# Designing a minibinder against a Rhodobacterales ADP-ribose pyrophosphatase

The binder covers a surface of this ADP-ribose pyrophosphatase made of an exposed strand, an acidic loop leading into it, and a second loop carrying a tyrosine and a proline between two aspartates.

Target sequence: MRESHGAAGAHRVASATEIVFRRSDMVRAGMTFNGAKLALFIGDRLLVIERDAYPDIPYPGHWDFPGGGREGAETPETCALRETEEEVGLLVQETDLVWRRSYARPNGVVWFFAAHLPAKRERDIRLGDEGQSWALVRPEWYIAHDLAVPHFADYLQAYLSHRGTIGA

Starting binder, 82 residues: MSDLDNPDVVGGRLPEPIREAKTAMAALQVIINEHLDQLSDAEKEAHAAEIRRVYRIAGPGRPKAEARLRALYRKLMGRDMP

The binder's short strand pairs with the target's Q132–L136 strand, its helix 1 lies against the target's D52–D56 loop, and the start of its helix 3 meets target D129 and E130. Every structure and outcome here is computed, and nothing has been measured. Each trial mutates the best binder so far, called the parent.

## Trial 1: L14I/K22N/A65V

Binder L14, just past the strand, rests on target L127 and Q132 and pairs with the Q132 backbone. K22 in helix 1 forms a salt bridge with target D52 and hydrogen-bonds to the backbone of D129 and G131. A65 in helix 3 only grazes target D129.

For this binder, L14I/K22N/A65V is predicted to hinder binding severely. No reliable bound structure emerges. I suspect K22N, since asparagine lacks the charge and reach to link both target loops, but the other mutations could contribute.

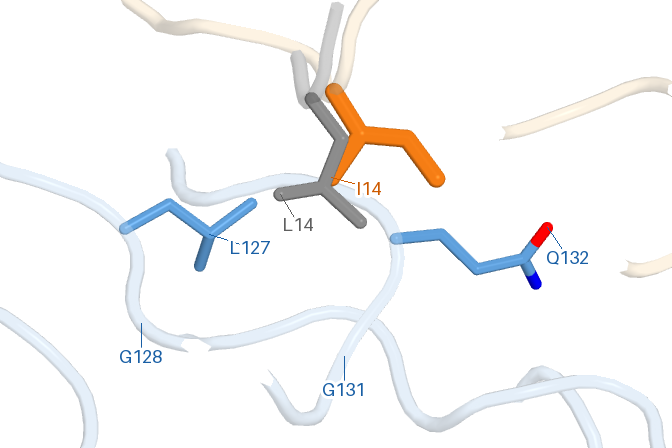
Binder L14I near target L127, G128, G131 and Q132, with the old side chain gray, the new one orange and target residues blue. Each close-up shows one of several predicted models, with close polar atoms joined by dashes; the description keeps to bonds found in a majority of the models.

## Trial 2: D3E/K22E

D3, in the binder's N-terminal loop, hydrogen-bonds to target W63 and H145 and lies against both, as well as W141. K22 is the lysine paired with target D52.

The predicted interface for D3E/K22E is far worse than the parent's, with no convincing placement of the binder. Glutamate at 22 would face an aspartate and backbone carbonyls, probably turning attraction into repulsion. The longer acid at 3 may also overshoot its partners.

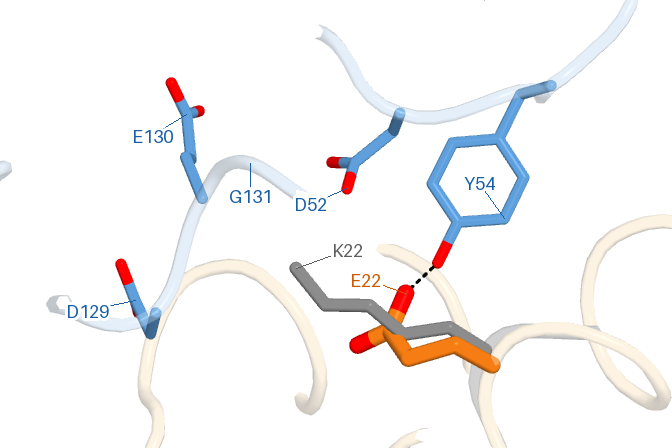
Binder K22E with target D52, Y54, D129, E130 and G131.

## Trial 3: D3N/K22A

D3N removes the charge beside target W63 and H145, while K22A removes the amine that reaches target D52, D129 and G131.

Binding-wise, the variant is predicted to be severely impaired, and again its position is unresolved. The lysine is the common loss in these three trials, which suggests it is an anchor. It never changes alone, however, so the cost of altering D3 remains unknown.

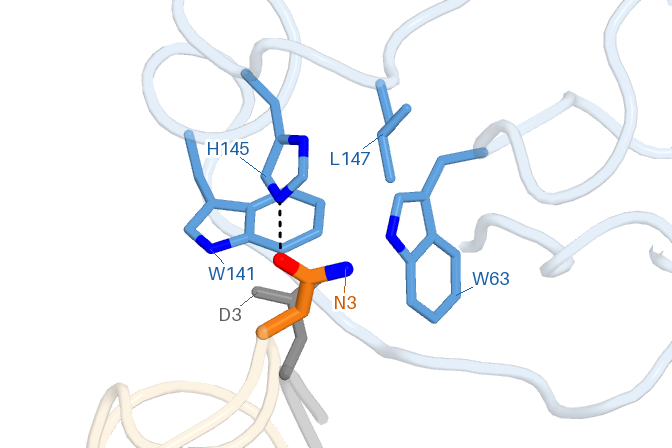
Binder D3N with target W63, W141, H145 and L147.

## Trial 4: L4H/V10I/R62Y

All three sit in binder loops. L4 brushes target W63 and S133–A135. V10 leans on target W134 and L136 and pairs with the L136 backbone, and R62 lies against target D129.

For this binder, L4H/V10I/R62Y is predicted to help binding, and it becomes the parent. H4 gains a hydrogen bond to target S133. I10 keeps its L136 contacts but leaves W134, Y62 still covers D129, and binder V9 now reaches target W141. Histidine plausibly suits the exposed serine hydroxyl better than leucine, though the gain belongs to the set.

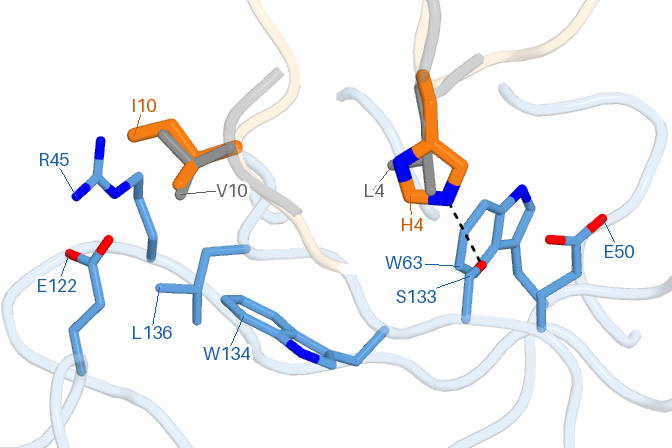
Binder V10I and L4H with target residues including W63, S133, W134 and L136.

## Trial 5: I10P/M25S/Q29Y

Binder I10 pairs with the backbone of target L136. In helix 1, M25 sits on target Y54, while Q29 contacts P55 and D56 and hydrogen-bonds to the latter.

The computed interface for I10P/M25S/Q29Y is much poorer than the parent's, and no bound arrangement can be trusted. Proline has no amide hydrogen and may disrupt the strand pairing. Serine would leave much of target Y54 uncovered, so two patches may suffer at once.

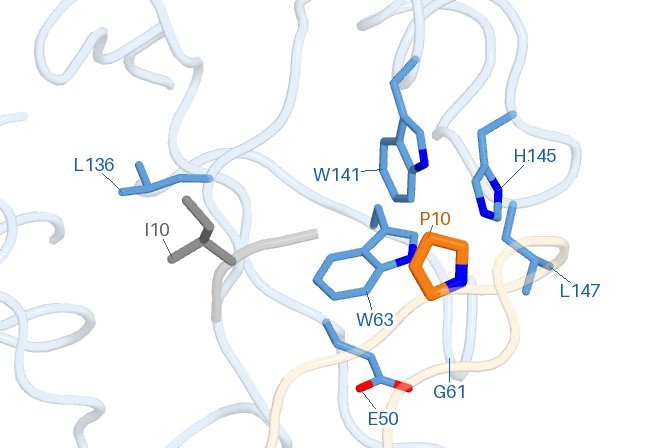
Binder I10P laid onto the parent's pose, with target residues including W63, L136 and W141.

## Trial 6: D8F/V9G

In the loop before the binder's strand, D8 lightly touches target L136 and R138, and V9 rests on target W141.

Binding-wise, D8F/V9G is expected to be greatly impaired, with no dependable model of the complex. Glycine gives up the tryptophan contact and may loosen the approach to the strand, while phenylalanine removes a negative charge near target R138. Either could matter.

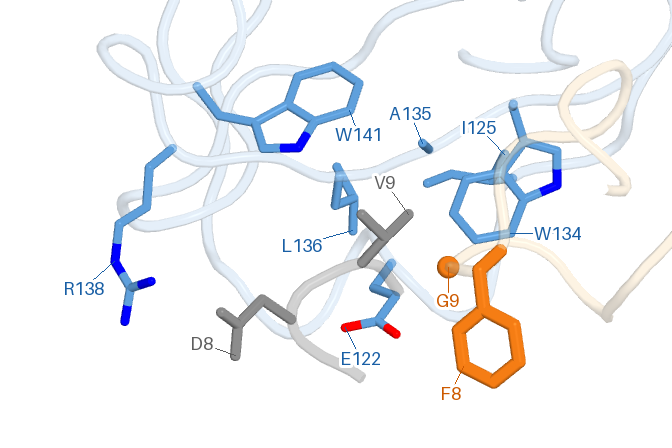
Binder D8F and V9G laid onto the parent's pose, with target residues including L136, R138 and W141.

## Trial 7: M25I/Q29V/V30L

These helix 1 positions face one target loop. Binder M25 covers Y54, Q29 lies on P55 and D56 with a hydrogen bond to D56, and V30 meets P55.

For this binder, M25I/Q29V/V30L is predicted to help binding greatly, and all three are carried forward. I25 stays on target Y54, V29 keeps P55 and D56 without the hydrogen bond, and L30 only skims P55. No new contact explains the gain. Compact, branched side chains may fit the tyrosine and proline rings with less flexibility to lose, and the glutamine's hydrogen bond appears dispensable.

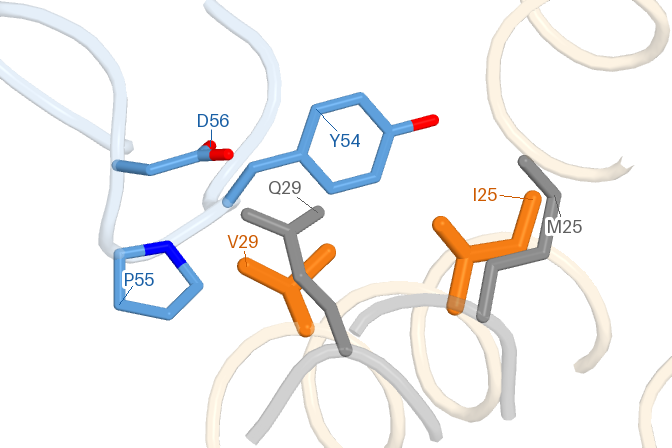
Binder Q29V and M25I with target Y54, P55 and D56.

## Trial 8: L14S/A58L

Binder L14 lies on target L127 and Q132 and pairs with the Q132 backbone. A58, in helix 2, has no persistent contact with the target.

The predicted interface for L14S/A58L is better than the parent's, so this is the new parent. S14 gives up the leucine's packing but keeps the pairing and adds a side-chain hydrogen bond to the Q132 backbone, which may secure the strand's end. L58 stays off the target, so any effect is presumably indirect. Elsewhere, binder K22 and L30 settle onto target Y54 and P55 respectively, while I10 loses its packing against L136.

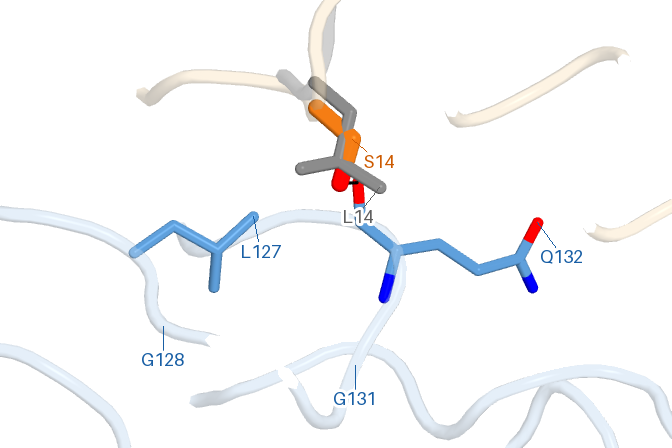
Binder L14S with target L127, G128, G131 and Q132.

## Trial 9: G11W/G12Y/A26L

Both glycines belong to the binder's strand: G11 grazes target W134 and A135, and G12 pairs with the W134 backbone. A26 in helix 1 sits on target Y54.

Binding-wise, this variant is predicted to be heavily impaired, although it makes more contacts. W11 reaches target W63, A135 and W141, Y12 lies on L127 and W134 with its pairing intact, and binder I10 also meets W134. L26 trades target Y54 for A53. The added bulk may strain a close fit, but the contacts alone do not account for the drop.

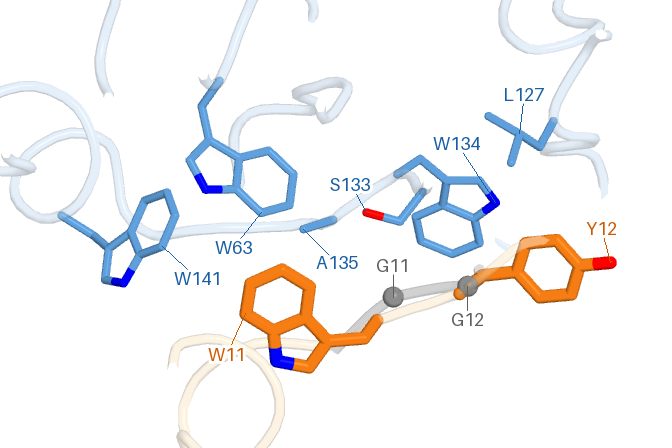
Binder G11W and G12Y with target residues including W63, L127, W134, A135 and W141.

## Trial 10: I10V/G12E/R68L

Binder I10 and G12 make backbone hydrogen bonds to target L136 and W134. R68 in helix 3 lies on target Y54 and forms a salt bridge with D56.

For this binder, I10V/G12E/R68L is predicted to hinder binding. Both backbone bonds survive, and E12 adds packing and a hydrogen bond to target W134. L68 keeps Y54 but cannot pair with D56, which takes a hydrogen bond from binder N33 instead. The lost salt bridge is a plausible cost, as is adding an acid against an already acidic surface.

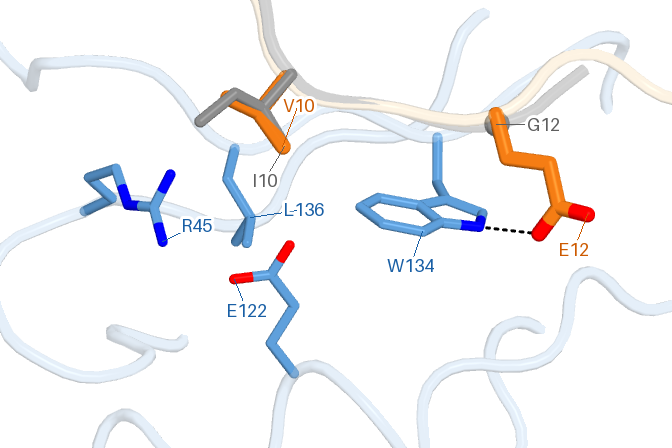
Binder I10V and G12E with target R45, E122, W134 and L136.

## Trial 11: I10V/G11L/A26Y

Binder I10 pairs with target L136, G11 passes close to W134 and A135, and A26 rests on Y54.

The modelled interface for I10V/G11L/A26Y is worse than the parent's. V10 keeps its pairing and touches target W134, L11 meets A135, and Y26 spreads across A53, Y54 and P55. As in trial 9, enlarging 11 and 26 together adds contacts without benefit, suggesting that at least one needs to stay small.

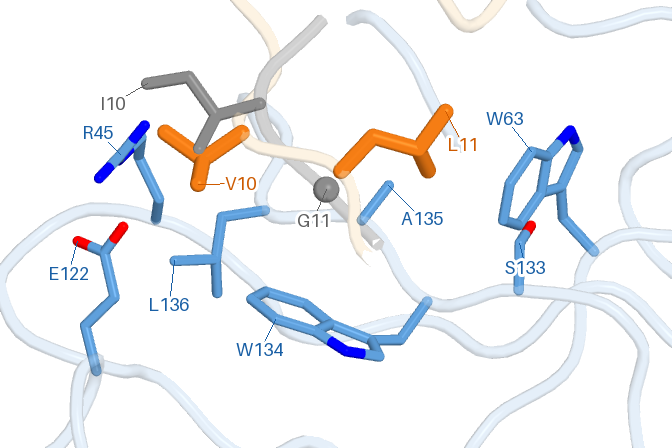
Binder I10V and G11L with target residues including W134, A135 and L136.

## Trial 12: H4E/R13M/K64R

Binder H4 contacts target W63 and hydrogen-bonds to S133, on which the strand residue R13 also rests. K64 in helix 3 lies along target D129 and E130, bonding to D129 through its backbone and forming a salt bridge with E130.

Binding-wise, the variant is expected to be impaired. E4 and M13 retain only glancing contacts. R64 keeps the lysine's interactions and adds salt bridges to target E83 and E86, but approaches the like-charged R82. Binder D8 also pairs with target R45. Losing the hold around S133, perhaps together with that repulsion, seems to outweigh the new ion pairs.

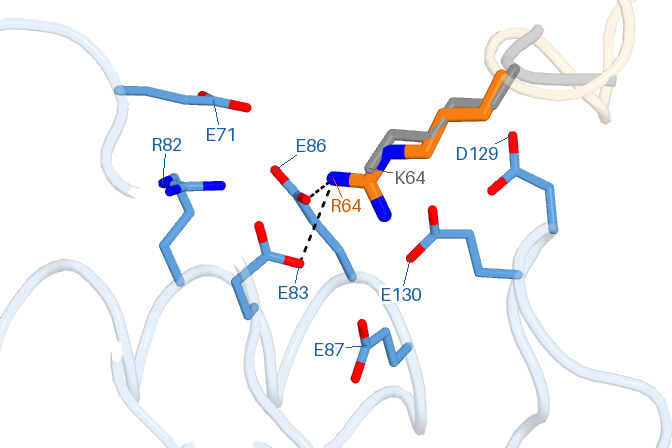
Binder K64R with target residues including R82, E83, E86, D129 and E130.

## Trial 13: G11P/P63K

Binder G11 sits lightly against target W134 and A135, and P63, at the start of helix 3, rests on target D129.

For this binder, G11P/P63K is predicted to hinder binding. P11 remains a marginal contact, and K63 replaces the packing on D129 with a backbone hydrogen bond. Binder D8 gains contacts with target R138 and W141, but R13 leaves S133, S14 loses its backbone pairing with Q132, and K22 leaves Y54. Proline may distort the strand so that its far end lifts away.

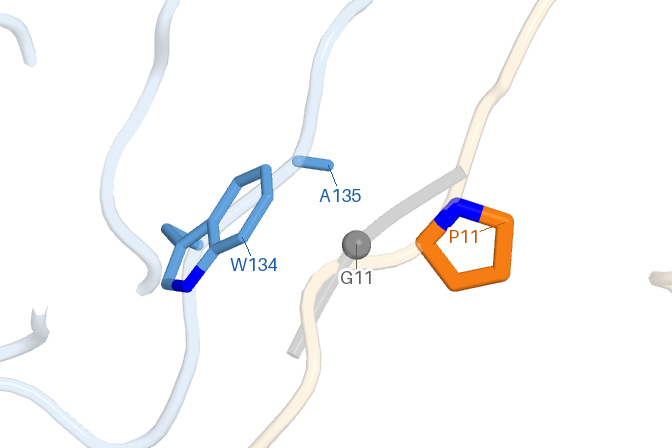
Binder G11P with target W134 and A135.

## Trial 14: H4I/V29M

Binder H4 touches target W63 and S133, hydrogen-bonding to the serine, while V29 covers target P55 and D56.

The predicted interface for H4I/V29M falls below the parent's. I4 keeps the packing but loses the hydrogen bond. M29 extends to target Y54, and binder I10 gains W134 and L136. The result fits a preference for histidine at 4, a compact residue at 29, or both.

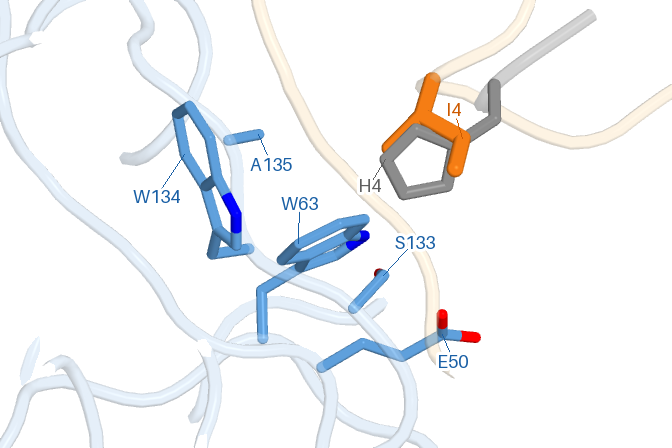
Binder H4I with target E50, W63, S133, W134 and A135.

## Trial 15: R13A/S14A/A65N

Binder R13 lies on target S133, and S14 holds the Q132 backbone through both its main chain and its hydroxyl. A65 skims target Y54 and D129.

Binding-wise, R13A/S14A/A65N is predicted to be impaired. A13 hardly reaches the target, A14 keeps only the main-chain bond, and N65 remains peripheral. Binder R19 picks up the Q132 backbone, while L30 slips off target P55. Trimming two side chains at the strand's end is the likeliest cause.

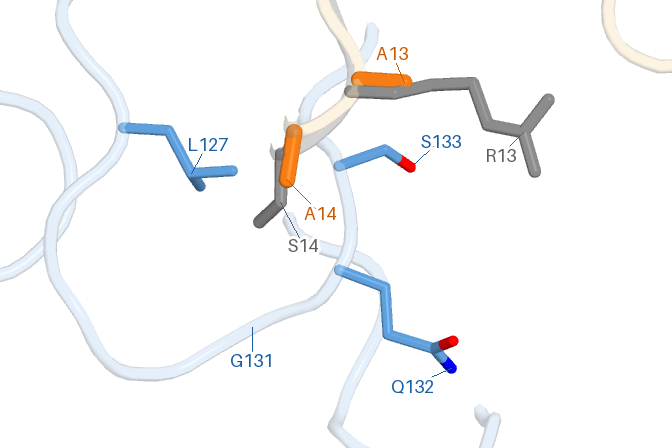
Binder S14A and R13A with target L127, G131, Q132 and S133.

## What this target wants from a binder

The best design comes from trial 8 and carries L4H/V10I/L14S/M25I/Q29V/V30L/A58L/R62Y. Its interface is confidently modelled, and it is predicted to bind far better than the starting binder.

Final sequence: MSDHDNPDVIGGRSPEPIREAKTAIAALVLIINEHLDQLSDAEKEAHAAEIRRVYRILGPGYPKAEARLRALYRKLMGRDMP

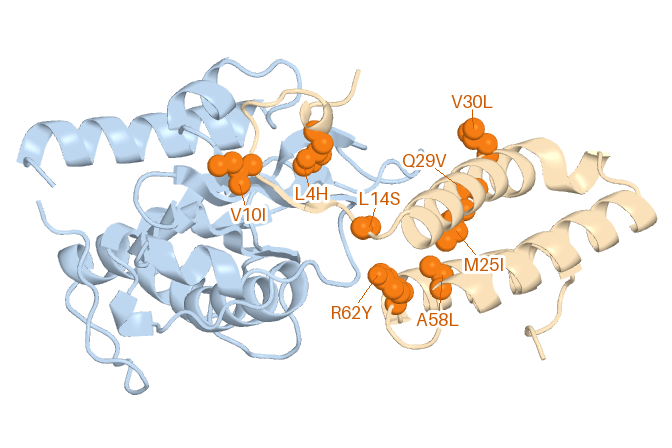
The final complex, with the target pale blue, the binder pale orange and the side chains that differ from the start shown as orange spheres.

Because mutations always came in groups, each preference is an inference. Along the target's strand, the predictions favor backbone pairing from binder positions 10, 12 and 14 to L136, W134 and Q132, with glycines at 11 and 12. They favor histidine at 4 and arginine at 13 against target S133, and serine at 14 beside Q132. Binder D3 is best left against target W63, W141 and H145, with V9 retained nearby.

On the target's loops, the predictions favor positive charges facing the acids: above all binder K22 at D52, then K64 at E130 and R68 at D56. Target Y54 and P55 suit aliphatic side chains, with isoleucine at binder position 25, alanine at 26, valine at 29 and leucine at 30. Binder Y62 and P63 cover target D129.

The changes to avoid are replacing K22, putting proline at 10 or 11, adding bulk at 11, 12 or 26, and giving up the hydrogen bonds at 4 and 14. On this surface, extra contacts often accompany weaker predicted binding.